Side-chain edits in a nanobody designed against Porphyromonas thioredoxin

The target was thioredoxin from Porphyromonas: MAFEFTDANFDEHLKSGKAMVVDLWAQWCGPCRMVSPMIDEFAKQYDAEQVLIGKMDVDANTEIPTRYGVISIPTILFIKDGEVVERKVGAQPKDKLKEAIDALISK

The starting nanobody, numbered sequentially along its chain, was: QVQLVESGGGLVQAGGSLRLSCAASGFTSSNLVVYWYRQAPGKEREWVAAIDVISGITRYADSVKGRFTISRDNAKNTVYLQMNSLKPEDTAVYYCNVVELPDDVDAYNYWGQGTQVTVSA

Co-folded model of the target and the binder:
Amino acid sequence: MAFEFTDANFDEHLKSGKAMVVDLWAQWCGPCRMVSPMIDEFAKQYDAEQVLIGKMDVDANTEIPTRYGVISIPTILFIKDGEVVERKVGAQPKDKLKEAIDALISK
Amino acid sequence: QVQLVESGGGLVQAGGSLRLSCAASGFTSSNLVVYWYRQAPGKEREWVAAIDVISGITRYADSVKGRFTISRDNAKNTVYLQMNSLKPEDTAVYYCNVVELPDDVDAYNYWGQGTQVTVSA
Repeated sequence: MAFEFTDANFDEHLKSGKAMVVDLWAQWCGPCRMVSPMIDEFAKQYDAEQVLIGKMDVDANTEIPTRYGVISIPTILFIKDGEVVERKVGAQPKDKLKEAIDALISK
Repeated sequence: QVQLVESGGGLVQAGGSLRLSCAASGFTSSNLVVYWYRQAPGKEREWVAAIDVISGITRYADSVKGRFTISRDNAKNTVYLQMNSLKPEDTAVYYCNVVELPDDVDAYNYWGQGTQVTVSA
């Protein structure tokens, strides 16, 4: 299942330098419902030691969305070595998300 | 050089209104998301409102919905927080936070020094 990112746990993973895929979502967000199952599927397919794939509820967490200027959702952040390397705003096709995840971990 | 100047704070009675300003200069990109935060003494900083200055999308914390309005004047590079129906619980230092997204990947955060809002019963 996809990891649950929170304001409280985000920085420990960020500081590790691990590749991270962060799906920023909310319950009221219709297009988020199209992305969320893809994120869950990818979380099962990829080794969590290679890439941490998860979700962050922006109604419950405000610090991390602010830090990255995320106001439109869904937004997916692709992070490596503590730095955002790509962001995707809005619903995305599954193969575009897979390409981005694969590019993230090949670095 | 980036500069953020908040203004418009002060003392007001409950039920009153104030308009805060966040004047921004020195940014090289117009792709900005502007946040208002507040911090009351002894409490953690809390998010209040946000605006994407290009799209005009706004968001509000539940505690201020219907009372506060965030807006932008592009000609003045200024973001406003109109605060109506103020309550003593709104007493705090209000901070402007600007996030610059020059390449839609990197995000650079800038914080103002804050402006005090005091709402008397």

All structures and effects on binding were computed, and none was measured.

The first design combined Y35K in CDR1 with N109L in CDR3. The binder's Tyr35 had packed on target Thr66 and hydrogen-bonded to the backbone of Pro65, while its Asn109 had bonded to the backbone of target Arg67. Introducing the pair sharply decreased predicted affinity, and no reliable complex emerged. Leucine cannot form a side-chain hydrogen bond and lysine may have placed charge in a sheltered spot, so either could have been responsible.

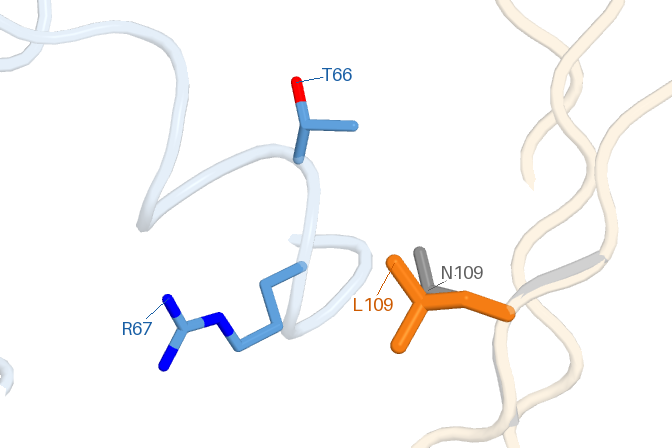
N109L, overlaid on the parent's pose near Thr66 and Arg67, with the old side chain gray, the new one orange and target residues blue. Dashes in these pictures mark polar contacts in a single prediction; some don't hold up in repeat predictions, and the text doesn't count them.

D52K in CDR2 was paired with L101K in CDR3. The binder's Asp52 had rested on target Ile71, and its Leu101 had only grazed target Tyr68, Gly69 and Arg87. Relative to the parent sequence, this design was predicted to bind far worse, with no dependable placement. Added positive charge, some of it near Arg87, was a possible cause.

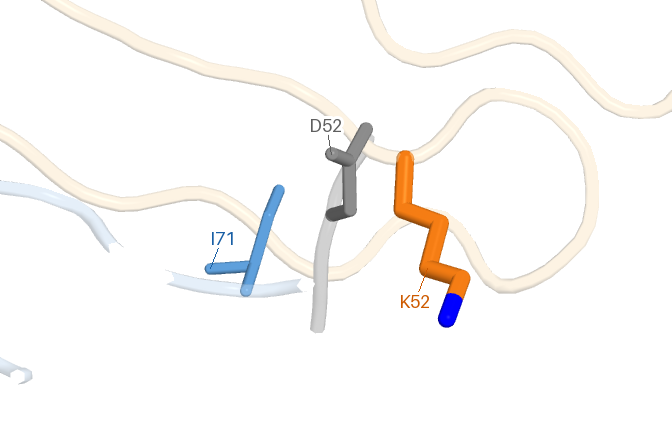
D52K beside target Ile71.

D104W replaced a CDR3 aspartate that made a backbone hydrogen bond with target Arg87. In the models, the edit seemed to diminish affinity greatly and left the binding mode uncertain. A backbone bond needs no particular side chain, so the bulky indole may instead have disturbed the loop that presented it.

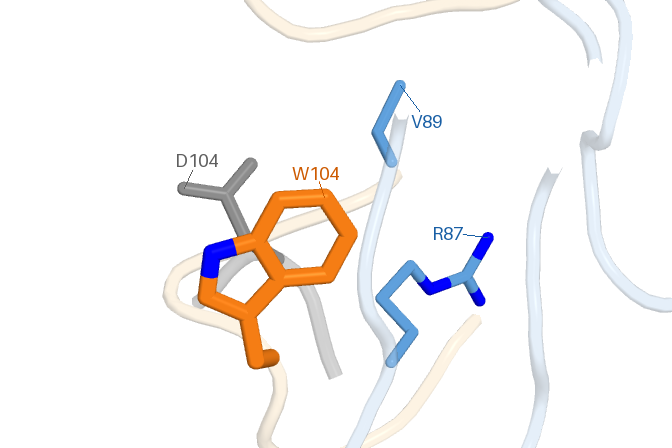
D104W, overlaid on the parent's pose near target Arg87 and Val89.

V99L and V105I enlarged two CDR3 valines. Val99 had packed on target Gly69, while Val105 had lain along target Val84, Val85 and Glu86 and made a backbone bond with Arg87. The computed binding outlook was strongly negative, without a credible complex. One or both sites may have lacked room for an extra carbon.

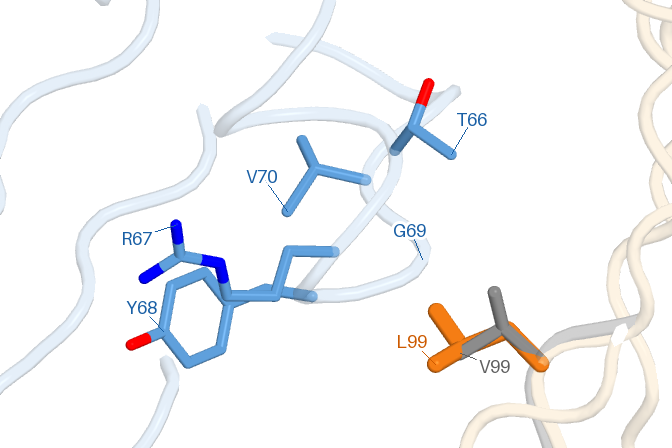
V99L, overlaid on the parent's pose near target Thr66 through Val70.

Y35F removed the hydroxyl with which the binder's Tyr35 had reached the backbone of target Pro65, and N97L replaced a CDR3 asparagine at the fringe of target Thr66. Together they increased predicted affinity, and this design became the parent sequence. Phe35 packed on target Thr66 and Gly69, Leu97 remained peripheral, and the binder's Asp106 now lay near the like-charged target Glu83. A less polar surface around Thr66 may have outweighed the lost bond, though neither edit was tested alone.

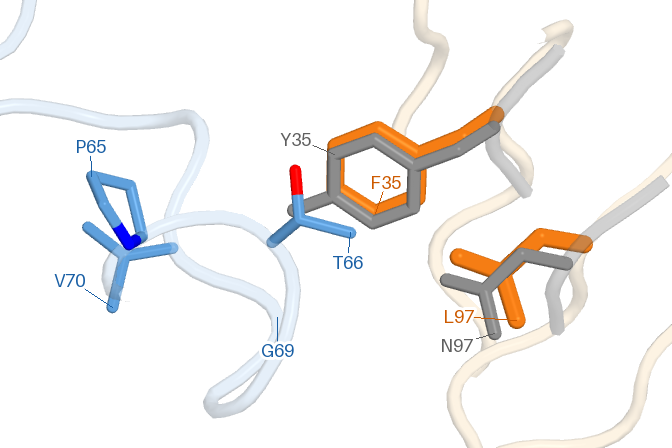
Y35F and N97L with target Pro65, Thr66, Gly69 and Val70.

V33P in CDR1 accompanied D104H. The binder's Val33 had packed on target Ile71, and its Asp104 had held the backbone bond to target Arg87. Compared with the parent sequence, the pair was expected to bind much worse and could not be placed reliably. Proline may have distorted the backbone, or histidine may have crowded the loop as tryptophan perhaps had.

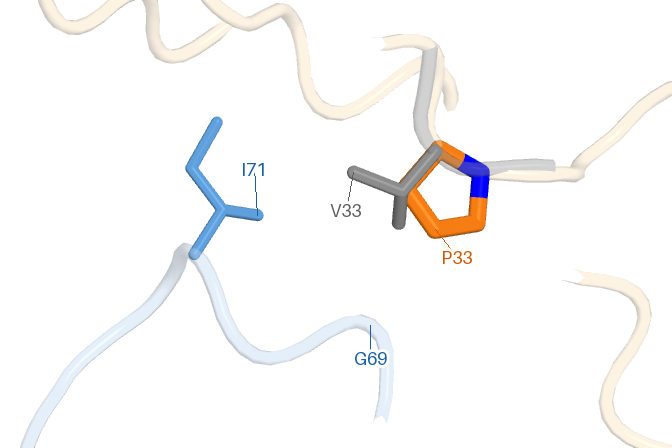
V33P, overlaid on the parent's pose near target Gly69 and Ile71.

F35M was combined with T58P in CDR2. The binder's Phe35 had covered target Thr66 and Gly69, whereas its Thr58 had scarcely reached target Ile71. Modelled affinity seemed to fall steeply, and no convincing complex formed. Proline removes a backbone hydrogen-bond donor and may have disrupted the binder's local structure, so methionine could not be judged separately.

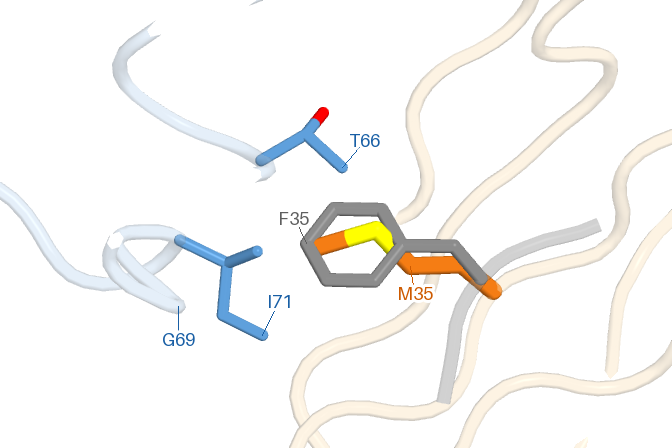
F35M with target Thr66, Gly69 and Ile71.

D52E lengthened a CDR2 acid that, in the current parent, only brushed target Ile71. The predicted binding outlook was positive, and the edit was carried forward. Glu52 packed on Ile71 and hydrogen-bonded to both the backbone and side chain of target Ser72, suggesting that the extra methylene supplied the necessary reach. The binder's Phe35 and Ala50 also settled against Ile71, although its Ile57 lost that contact and its Val105 lost the backbone bond to target Arg87.

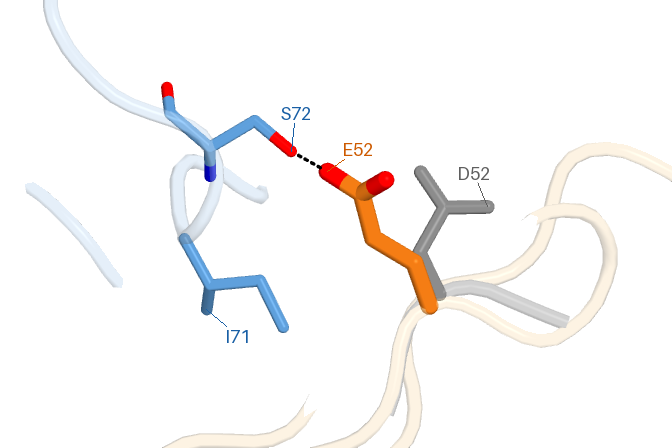
D52E with target Ile71 and Ser72.

D104N exchanged acid for amide at the binder position whose backbone bonded to target Arg87. Introducing it left predicted affinity about unchanged, and the parent sequence was retained. Asn104 kept the bond and the binder's Val105 regained its own. The charge thus appeared dispensable when size and polarity were preserved.

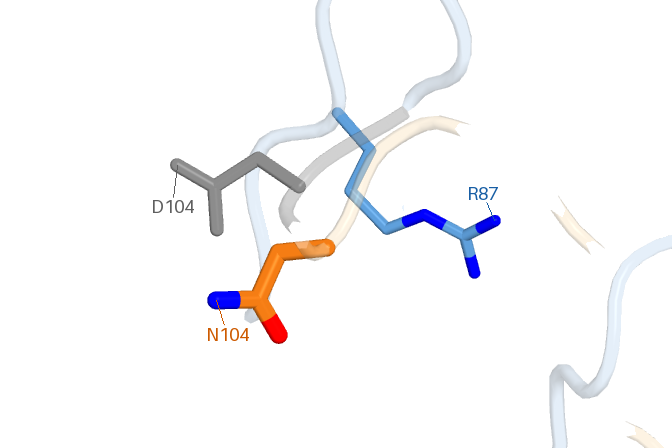
D104N beside target Arg87.

I51F and E52M altered adjacent CDR2 residues. Ile51 had made only glancing contact with target Ile71, while Glu52 had packed on it and bonded to target Ser72. Against the parent sequence, this design was predicted to bind far worse, with no trustworthy placement. Methionine could not replace the carboxylate's hydrogen bonds, and the new ring may also have strained CDR2.

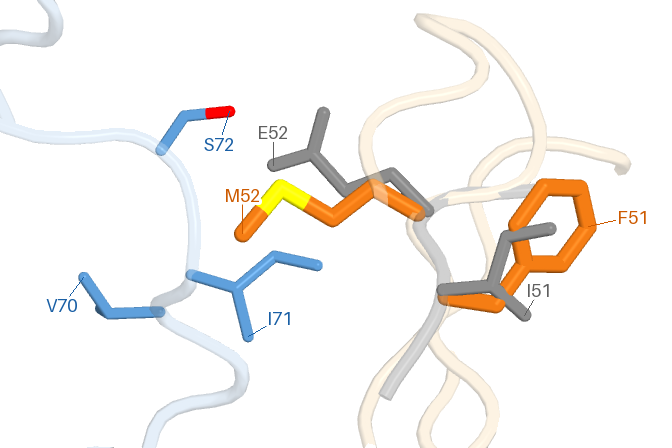
E52M and I51F, overlaid on the parent's pose near target Val70, Ile71 and Ser72.

F35T was tried together with D104N. The binder's Phe35 had packed on target Thr66, Gly69 and Ile71, and its Asp104 had made the backbone bond to target Arg87. The pair seemed to enhance computed affinity, and both edits entered the parent sequence. Thr35 packed only on Thr66, whose hydrogen-bond partner in the binder framework switched from Tyr37 to Trp47. The binder's Ile57 returned to Ile71, and both Asn104 and Val105 made backbone bonds with Arg87. Since D104N alone had been neutral, F35T probably supplied the gain, perhaps by letting the surfaces settle differently.

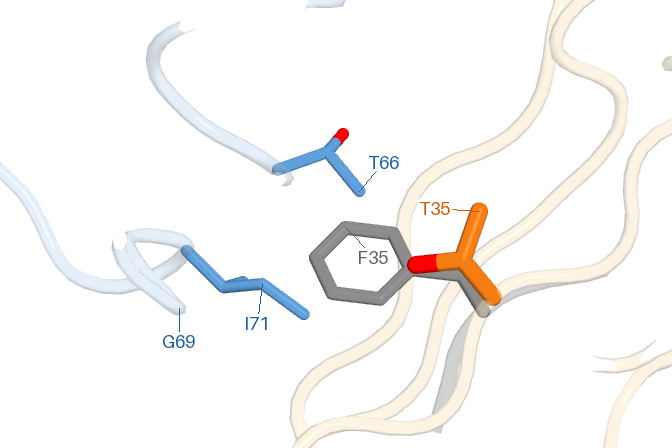
F35T with target Thr66, Gly69 and Ile71.

I51Y was paired with R59K in CDR2. The binder's Ile51 had lain at the edge of target Ile71, while its Arg59 had packed on Ile71 and formed a salt bridge with target Asp59. The modelled binding outlook was strongly negative. Lys59 kept the packing but lost the salt bridge, and Tyr51 remained peripheral. Lysine may have lacked the reach and geometry of the guanidinium group, though tyrosine could also have contributed.

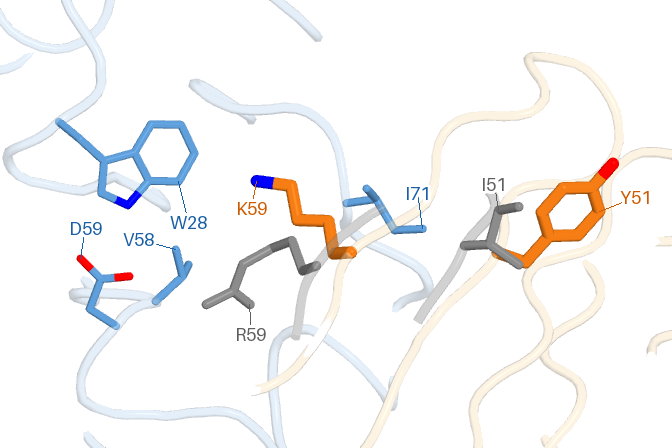
R59K and I51Y with target Trp28, Val58, Asp59 and Ile71.

A50S in CDR2 accompanied N104I. The binder's Ala50 now only skimmed target Ile71, and its Asn104 held a backbone bond to target Arg87. Introducing these edits greatly decreased predicted affinity and left the complex ill-defined. A branched hydrophobic residue may have disfavored the loop shape that aspartate and asparagine allowed, but the serine's share was unknown.

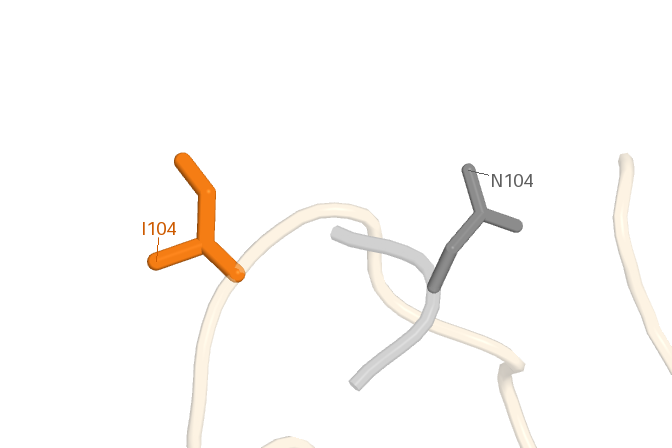
N104I, overlaid on the parent's pose, with no target residue near enough to be drawn.

I51A shortened a CDR2 side chain that hardly met target Ile71. Relative to the parent sequence, it was expected to bind worse. Ala51 made the same marginal contact, so the interface did not explain the decline. Isoleucine may have supported CDR2 from within, a role that could also account for trouble with the aromatic replacements.

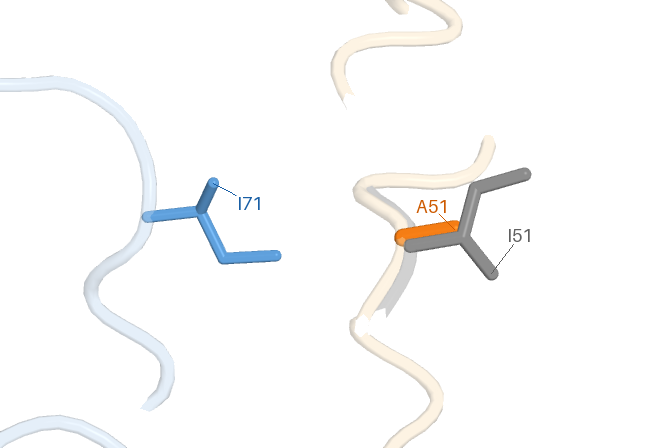
I51A near target Ile71.

I57R in CDR2 was combined with A107I in CDR3. The binder's Ile57 had packed on target Ile71, and its Ala107 on target Tyr68. The edits seemed to diminish modelled affinity. Both new residues kept those contacts, Arg57 added a hydrogen bond to target Ser72, and the binder's Leu101 met target Gly69. However, Asn104 and Val105 lost their backbone bonds to target Arg87, perhaps because the larger Ile107 displaced CDR3.

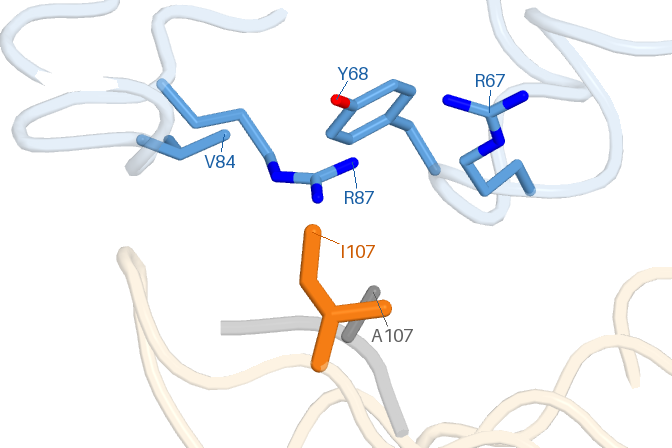
A107I with target Arg67, Tyr68, Val84 and Arg87.

I57M and N109W replaced the binder isoleucine that packed on target Ile71 and the asparagine that bonded to the backbone of target Arg67. The computed binding outlook was very poor, and no reliable arrangement was found. Tryptophan may have been too large to take over the amide's role, although methionine's effect was not isolated.

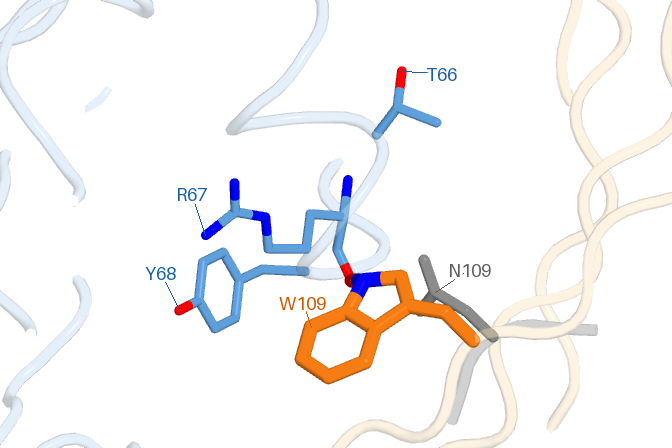
N109W with target Thr66, Arg67 and Tyr68.

N109D alone changed the CDR3 amide that bonded to the backbone of target Arg67. Introducing it sharply decreased predicted affinity, with no credible binding mode. Aspartate matches asparagine in size but cannot donate a hydrogen bond to a backbone carbonyl. A need for a compact donor would fit the leucine and tryptophan designs as well.

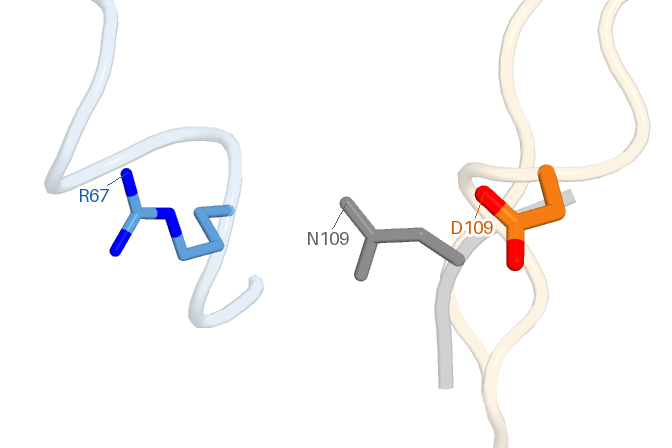
N109D, overlaid on the parent's pose beside target Arg67.

L97E and D106N both lay in CDR3. Leu97 had bordered target Thr66, and Asp106 had sat near the like-charged target Glu83. Compared with the parent sequence, the pair was predicted to bind much worse and gave no dependable complex. Any relief of repulsion at position 106 may have been overwhelmed by placing an acid in sheltered surroundings at 97.

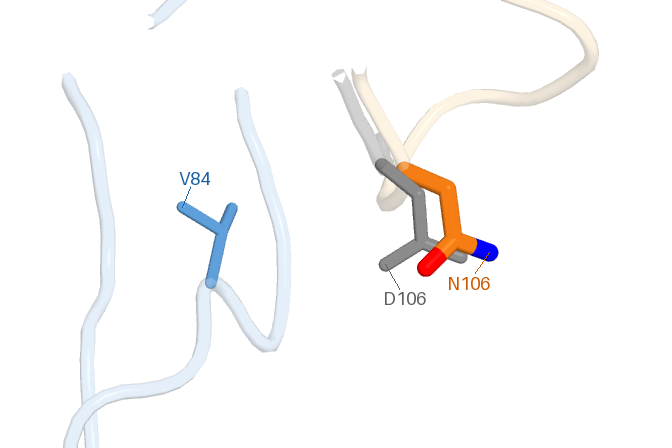
D106N near target Val84.

V105L was combined with A107Y in CDR3. Val105 had packed on target Val84 and Val85 and made a backbone bond with Arg87, while Ala107 had rested on target Tyr68. Predicted affinity seemed to drop substantially. Leu105 kept the packing, and Tyr107 touched Tyr68 and Val84 and hydrogen-bonded to Arg87, but the backbone bonds from binder positions 104 and 105 disappeared. As in the A107I design, added bulk may have pushed the loop away from the target strand.

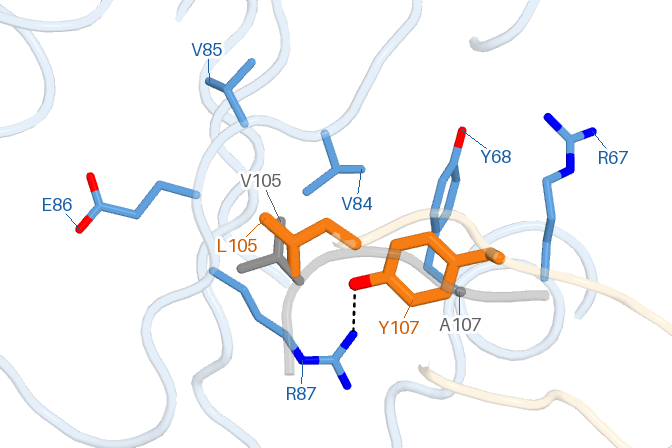
V105L and A107Y with target Arg67, Tyr68 and Val84 through Arg87.

The best design carried Y35T, D52E, N97L and D104N. It had a confidently modelled interface and was predicted to bind far better than the starting nanobody.

Its sequence was: QVQLVESGGGLVQAGGSLRLSCAASGFTSSNLVVTWYRQAPGKEREWVAAIEVISGITRYADSVKGRFTISRDNAKNTVYLQMNSLKPEDTAVYYCLVVELPDNVDAYNYWGQGTQVTVSA

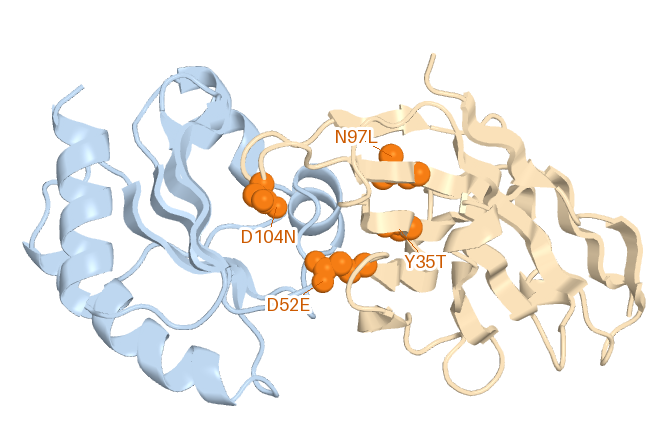
The whole final complex, with the target pale blue, the binder pale orange and the side chains that differ from the start as orange spheres.

The predictions favored a binder that covered target Gly69 and Ile71 with the aliphatic Val33, Ile57 and Val99, flanked by well-placed polar groups. These were a glutamate at 52 long enough to reach target Ser72, an arginine at 59 to pair with target Asp59, and an asparagine at 109 to bond to the backbone of target Arg67. Around target Thr62 and Thr66, they favored a small threonine at 35 alongside framework Tyr37 and Trp47. In CDR3, they favored compact residues that preserved the backbone bonds to target Arg87: aspartate or asparagine at 104, valine at 105 against target Val84 and Val85, and alanine at 107 against target Tyr68.

The clearest edits to avoid, each unfavorable alone in the models, were tryptophan at 104, aspartate at 109 and alanine in place of Ile51. Paired edits argued less directly against prolines at 33 and 58, new charges at 35, 97 and 101, and greater bulk at 99, 105 and 107. New side-chain contacts did not improve predicted binding when they came at the expense of the CDR3 backbone bonds to Arg87 at both 104 and 105.